Student: Much of this site on YfaZ is a sheet of strands bearing oily and aromatic side chains, with polar groups at its margins. How can a helical minibinder of 66 residues fit such a surface?

The target sequence: MLRKIVAVSLMSVTTLAAADTLDAGLSNSTAQFKYGVPSGIAGKSEMYGELMYNNLNSLVGGVGLLVANDELKVPGLTIGVGAKAVVATMRETPTRTNASAVALGAQVRYELPVERRVAFAGEFYFGPDITTFGDAKQYQQYGARAEFSVSPQVQVYAGYRRVQFTMKTTNVDVTPINGPVVGVQLSF

The starting binder: SDGFFDEFEEEFKKIMGKRMKESSEEKKEALKEFLRALREIYEASKKMGDTKFYEEFLKMVLEILA

Predicted starting complex, target first:
């Protein structure tokens, strides 16, 4: 059911043309995938679908919108604010737990002026109790990565990502994604 | 399993080929570079642990994109 809901949502988003992005990342215990398209809703914006999975068979899926601003007075700097909806089924607990959330957040990316092929990126998303549902009462996602452009369209990266849900009944943080990741991104 | 990534790559190229039909040659070559890099990451990651879940995940990605 979750996989089909994510698939339908992603297919709906992929009708927009130009500058699409793909992102795939792996670690020894996790995998992640993102597909994004330019949004016609606001200036420089992106609508995207994202999927994350781990070796315990926990699954986190989501869709979101990011509005970016690169008109800051710092060359190479891009800051975005965004919103996303996530759903998760998690198996780190004695019985399977399920949660969903609506979260707000920000992303930052900085290309080095002395070497434009190198960039650093960070993200943070927060879903408070009032917009977190199911077995959880809070959602967070954060990470940082270093990127290297092998071509104008392709970047490889290495970094760290953590996705956590705080459980309602136990107040324990469950982290289906928490650790280093290596991946590749394509713009087309 | 052995050969899984070859099968994934072939199906992924087929799906993306339809979406990139009007794309420039440069962008089509970029897809090949993306898959080459992804393969290297996949193979390196297999050396570090039990990675059978990668196959489950990559199949889900194909289903979503199809």

Tutor: Each variant is compared with the baseline, the best design so far. The structures are predicted, and every verdict on binding is computed from them, not measured.

Student: All mutations are in the binder. What does leucine in place of Ile41, in helix 2, do?

Tutor: It makes a far poorer predicted binder. Isoleucine touches the target's Leu26, Val182, Gly183 and Val184; leucine keeps only Val182 and Gly183, and nearby binder residues lose contacts too. Moving the side chain's branch may disturb the fit in this design.

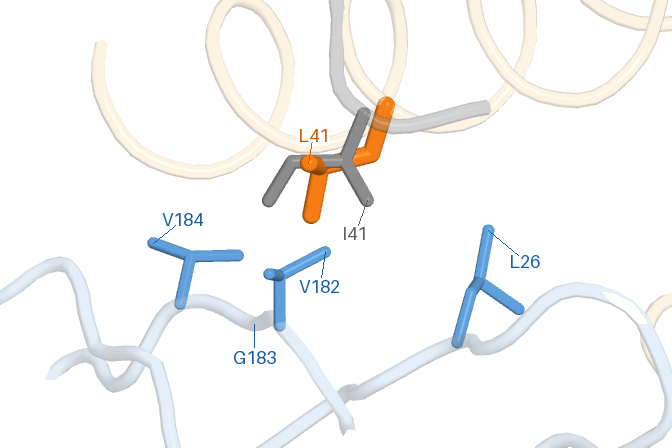
Leucine in place of Ile41, with the old side chain gray, the new one orange, and target residues, including Leu26 and Val182, blue. Each close-up shows one of several predicted models, with close polar atoms joined by dashes; the text counts only contacts that most of the models share.

Student: And leucine in place of Ala37, with isoleucine in place of Tyr54?

Tutor: That is a better predicted binder and becomes the baseline. Leu37, in helix 2, keeps the target's Val184 and adds Val156, plausibly filling space that alanine leaves empty. Ile54, in helix 3, stays against target Leu26 but gives up a hydrogen bond to the Ser27 backbone. Neither mutation can take the credit alone.

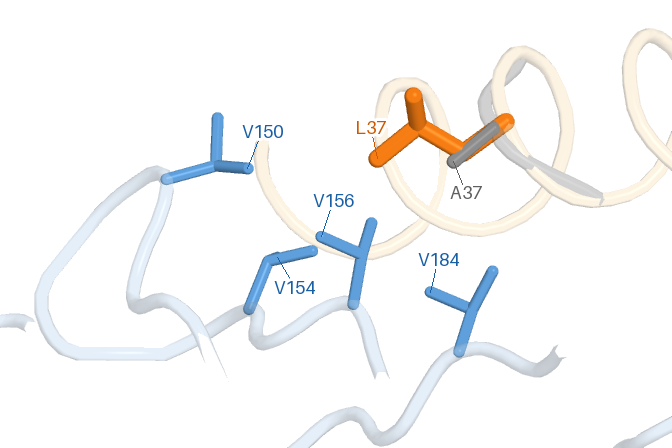
Leucine in place of Ala37, near target Val156 and Val184.

Student: What about threonine in place of Met60, in helix 3?

Tutor: The variant is a poorer predicted binder. Methionine lies against the target's Tyr53 and Leu59, which threonine seems too short to reach. The binder's Glu56 also loses its hydrogen bond to target Asn57.

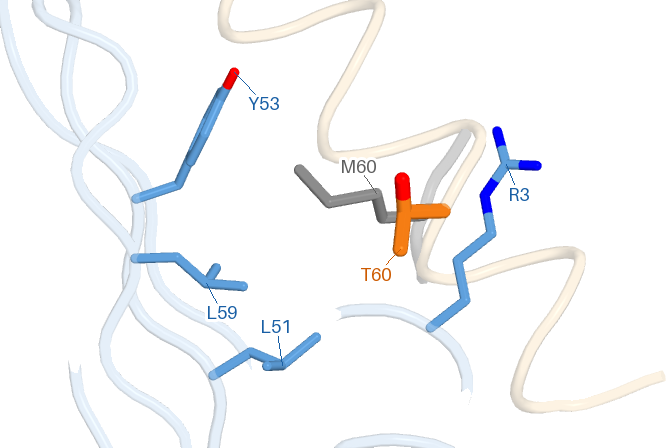
Threonine in place of Met60, near target Tyr53 and Leu59.

Student: How does leucine in place of Phe34 fare?

Tutor: It is a much poorer predicted binder. From helix 2, the ring covers the target's Leu22, Val184, Gln185 and Leu186. With leucine, the binder cannot be placed reliably, so its new contacts are unknown. The ring may be an anchor.

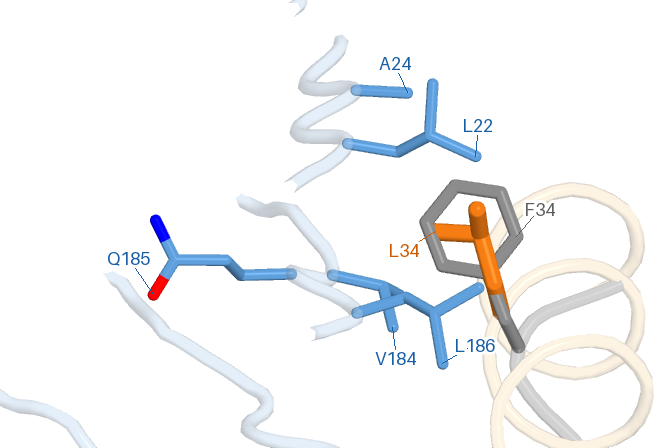
Leucine in place of Phe34, overlaid on the baseline pose near target Leu22, Val184 and Leu186.

Student: Suppose helix 2 has leucine in place of Ser45?

Tutor: The result is a better predicted binder, and the baseline now includes it. Serine only grazes the target's Leu26 and Ser27, whereas leucine settles against both, and the binder's Leu38 also gains target Leu26. The larger, nonpolar side chain probably buries more of that oily patch.

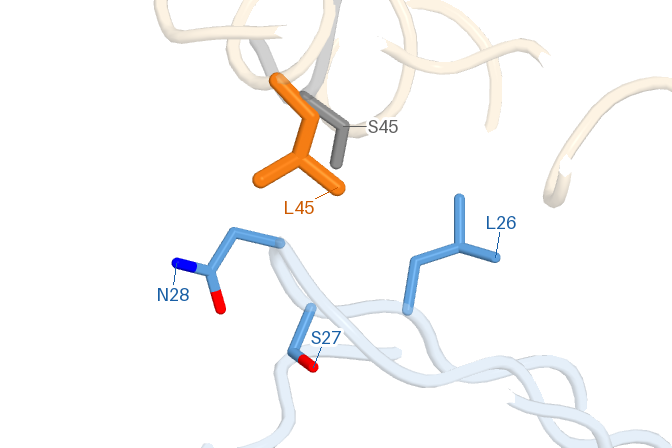
Leucine in place of Ser45, near target Leu26 and Ser27.

Student: What of tyrosine in place of Phe34, plus valine in place of Ile64?

Tutor: Together they give a poorer predicted binder. Tyrosine keeps the ring's contacts and adds hydrogen bonds to the target backbone at Ala24 and Val184. In helix 3, valine loses target Val6 and merely brushes Leu51. Burying a hydroxyl may cost more than its bonds repay, but the shorter valine could equally be responsible.

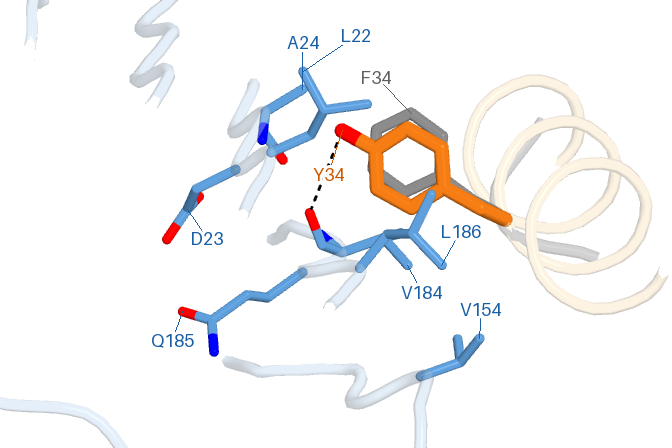
Tyrosine in place of Phe34, near target Leu22, Ala24 and Val184.

Student: Arginine in place of Glu56 reverses a charge in helix 3. What follows?

Tutor: Predicted binding is about the same. Both side chains hydrogen-bond to the target's Tyr53 and Asn57. Those neutral partners can donate or accept, which may explain why either charge serves. The baseline keeps glutamate.

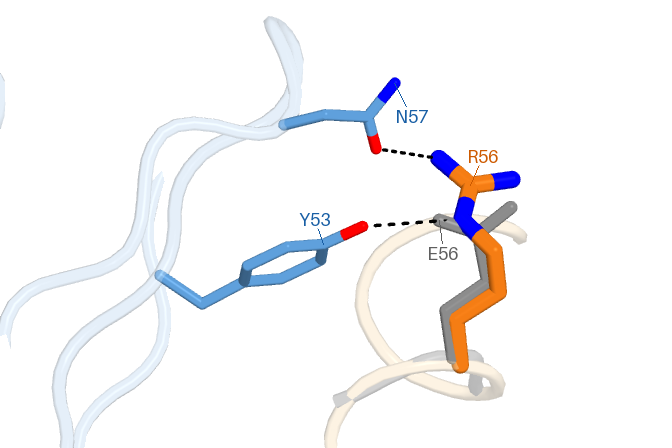
Arginine in place of Glu56, near target Tyr53 and Asn57.

Student: And asparagine in place of the binder's Phe53?

Tutor: A far poorer predicted binder results. This helix 3 ring spans the target's Asn28, Ser29, Thr30, Tyr53, Asn54 and Asn55, while asparagine retains only Asn55. Polar as that patch is, it appears to favor a broad surface lying across it.

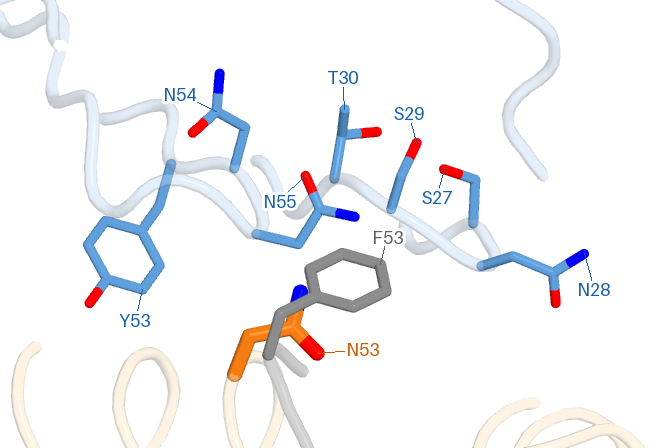
Asparagine in place of Phe53, near target Asn28, Tyr53 and Asn55.

Student: What happens with arginine in place of Lys27 and isoleucine in place of Leu37?

Tutor: The variant is a comparable predicted binder, so the baseline stays. Both helix 2 mutations preserve chemistry and contacts: arginine still rests on the target's Phe188, and isoleucine on its Val156 and Val184.

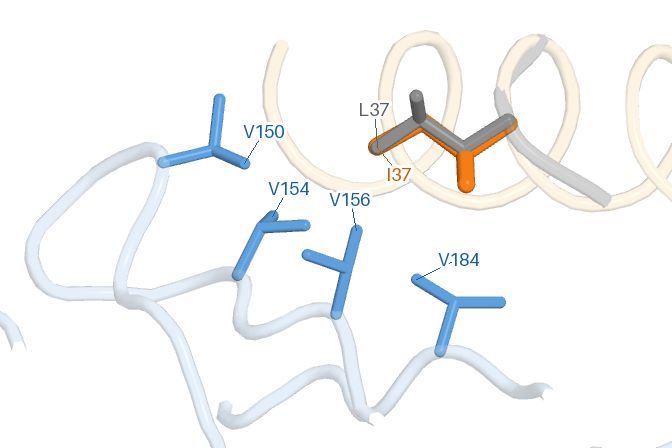
Isoleucine in place of Leu37, near target Val156 and Val184.

Student: How about serine in place of Met16, with phenylalanine in place of Ile41?

Tutor: That pair makes a much poorer predicted binder. In helix 1, serine loses methionine's hold on the target's Leu22, Tyr35 and Phe188. Phe41 trades target Leu26 for Val156. Lost nonpolar cover, an awkwardly bulky ring, or both could explain it.

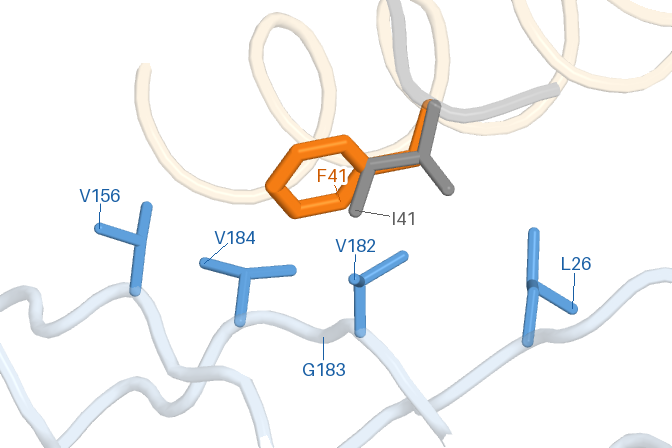
Phenylalanine in place of Ile41, near target Leu26, Val156 and Val182.

Student: And glutamine in place of Arg19, alongside glycine in place of Ala30?

Tutor: This is a poorer predicted binder. Position 19, in helix 1, swaps a faint touch on target Tyr35 for one on Thr14. Ala30 sits against target Gln153, whereas glycine only skims Val154 and Leu186. Glycine may also loosen helix 2, though the mutations' effects cannot be separated.

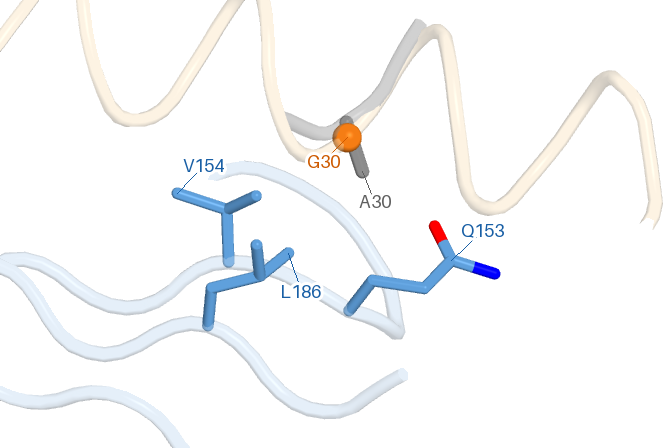
Glycine in place of Ala30, near target Gln153, Val154 and Leu186.

Student: What does valine in place of Phe57 do?

Tutor: It yields a far poorer predicted binder. From helix 3, the phenylalanine bridges target strands, covering Ala31 to Phe33 and Leu51 to Tyr53. The variant has no trustworthy docked arrangement, suggesting that a small branched side chain cannot replace that bridge.

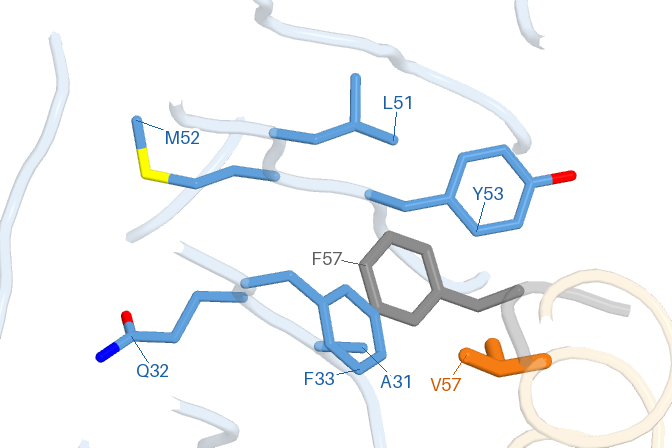
Valine in place of Phe57, near target Phe33, Leu51 and Tyr53.

Student: Consider leucine in place of Ile41 together with tryptophan in place of Leu45.

Tutor: The combination is a poorer predicted binder. Tryptophan keeps the target's Leu26 and Ser27 and adds Asn28, but the binder's positions 41 and 38 both lose target Leu26. Thinner cover there may matter, and either mutation could cause it.

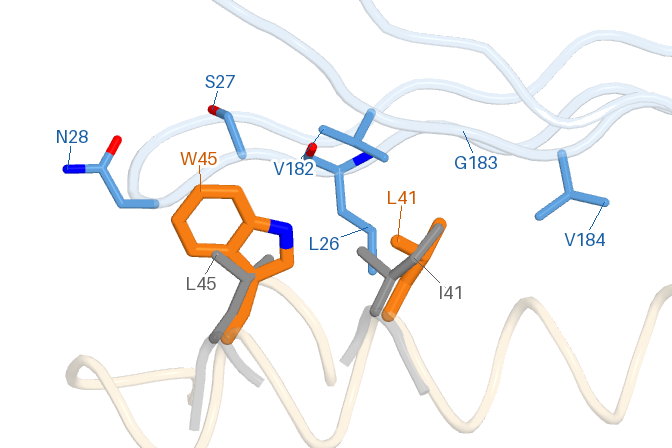
Leucine in place of Ile41 and tryptophan in place of Leu45, near target Leu26, Asn28 and Val182.

Student: What about isoleucine in place of the binder's Phe53?

Tutor: It gives a poorer predicted binder, though the drop is smaller than with asparagine. Isoleucine holds the target's Thr30, Tyr53 and Asn55 but loses Asn28, Ser29 and Asn54. Nonpolar bulk seems to do part of the ring's job.

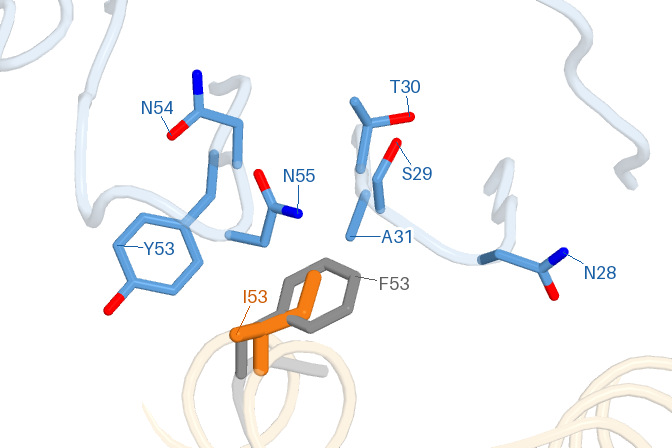
Isoleucine in place of Phe53, near target Thr30, Tyr53 and Asn55.

Student: And glycine in place of Ser23?

Tutor: Predicted binding hardly moves, and serine stays. Neither residue makes lasting contact with the target from this binder loop.

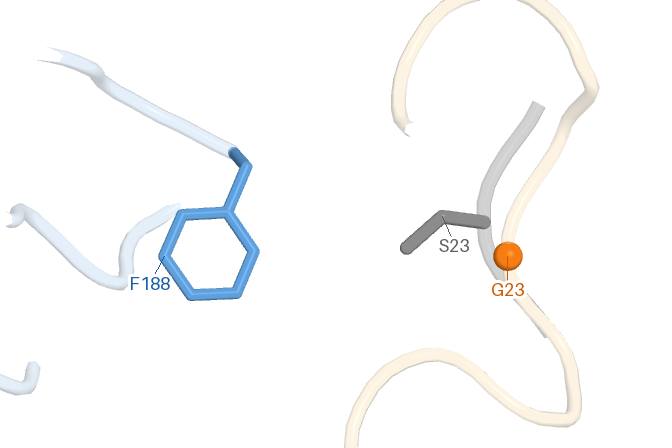
Glycine in place of Ser23, shown with target Phe188.

Student: How does asparagine in place of Lys27 compare?

Tutor: It is about as good a predicted binder, and is not carried forward. Lysine's contact with target Phe188 gives way to a hydrogen bond with Gln153, apparently an even trade.

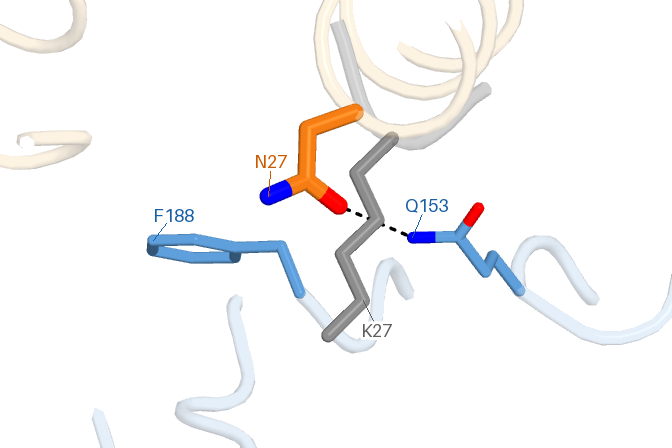
Asparagine in place of Lys27, near target Gln153 and Phe188.

Student: What comes of asparagine in place of Phe12, in helix 1?

Tutor: That variant is a much poorer predicted binder. Contact with target Leu22 disappears, and the binder's Met60 loses target Leu59. Those losses seem modest for such a drop; the ring might also support the binder's own fold.

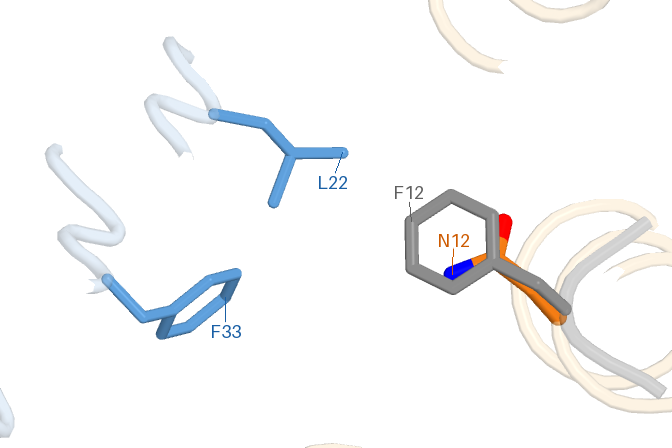
Asparagine in place of Phe12, near target Leu22 and Phe33.

Student: And leucine in place of Ile41, alone on the present baseline?

Tutor: Here it is a roughly equal predicted binder, and isoleucine stays. Leucine keeps the target's Leu26 and Val182 while losing Gly183. Elsewhere, binder Glu63 gains a salt bridge to target Arg3, and binder Ile64 meets target Leu10. The same mutation is very costly in the starting design, where it loses Leu26, so its effect seems to depend on its neighbors.

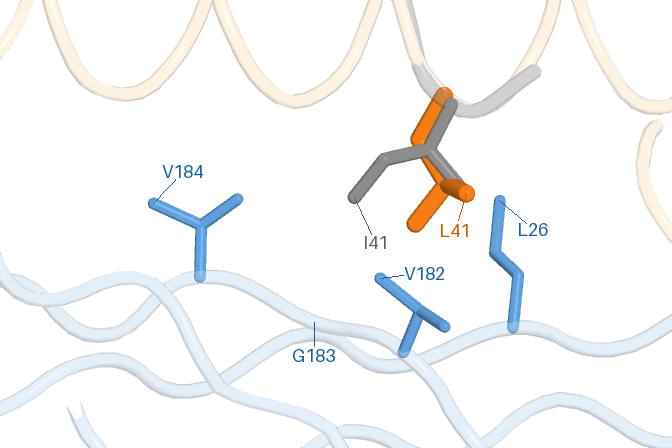
Leucine in place of Ile41, near target Leu26, Val182 and Gly183.

Student: Which design is best overall?

Tutor: The one with leucine in place of Ala37, leucine in place of Ser45 and isoleucine in place of Tyr54. It is a far better predicted binder than the start, with a confidently modelled interface.

Its sequence: SDGFFDEFEEEFKKIMGKRMKESSEEKKEALKEFLRLLREIYEALKKMGDTKFIEEFLKMVLEILA

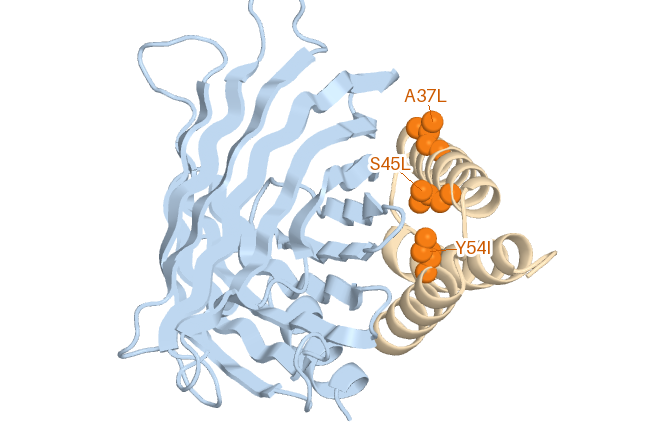
The final complex, with the target pale blue, the binder pale orange and side chains that differ from the start as orange spheres.

Student: So what does this target want from a binder?

Tutor: The predictions favor broad nonpolar cover, built on phenylalanines at binder positions 12, 34, 53 and 57. Around them, they favor leucine or isoleucine at 37 against the target's valines, leucine at 45 beside target Leu26, and a long side chain like methionine at 60. Isoleucine is the safer choice at 41. Binder positions 23, 27 and 56 tolerate the substitutions tried.

They argue against shrinking those rings or putting short polar residues where nonpolar ones meet the target. Binder Met16, Ala30 and Ile64 are sensible to keep, though that evidence comes from paired mutations. An extra hydrogen bond is no guarantee of better predicted binding.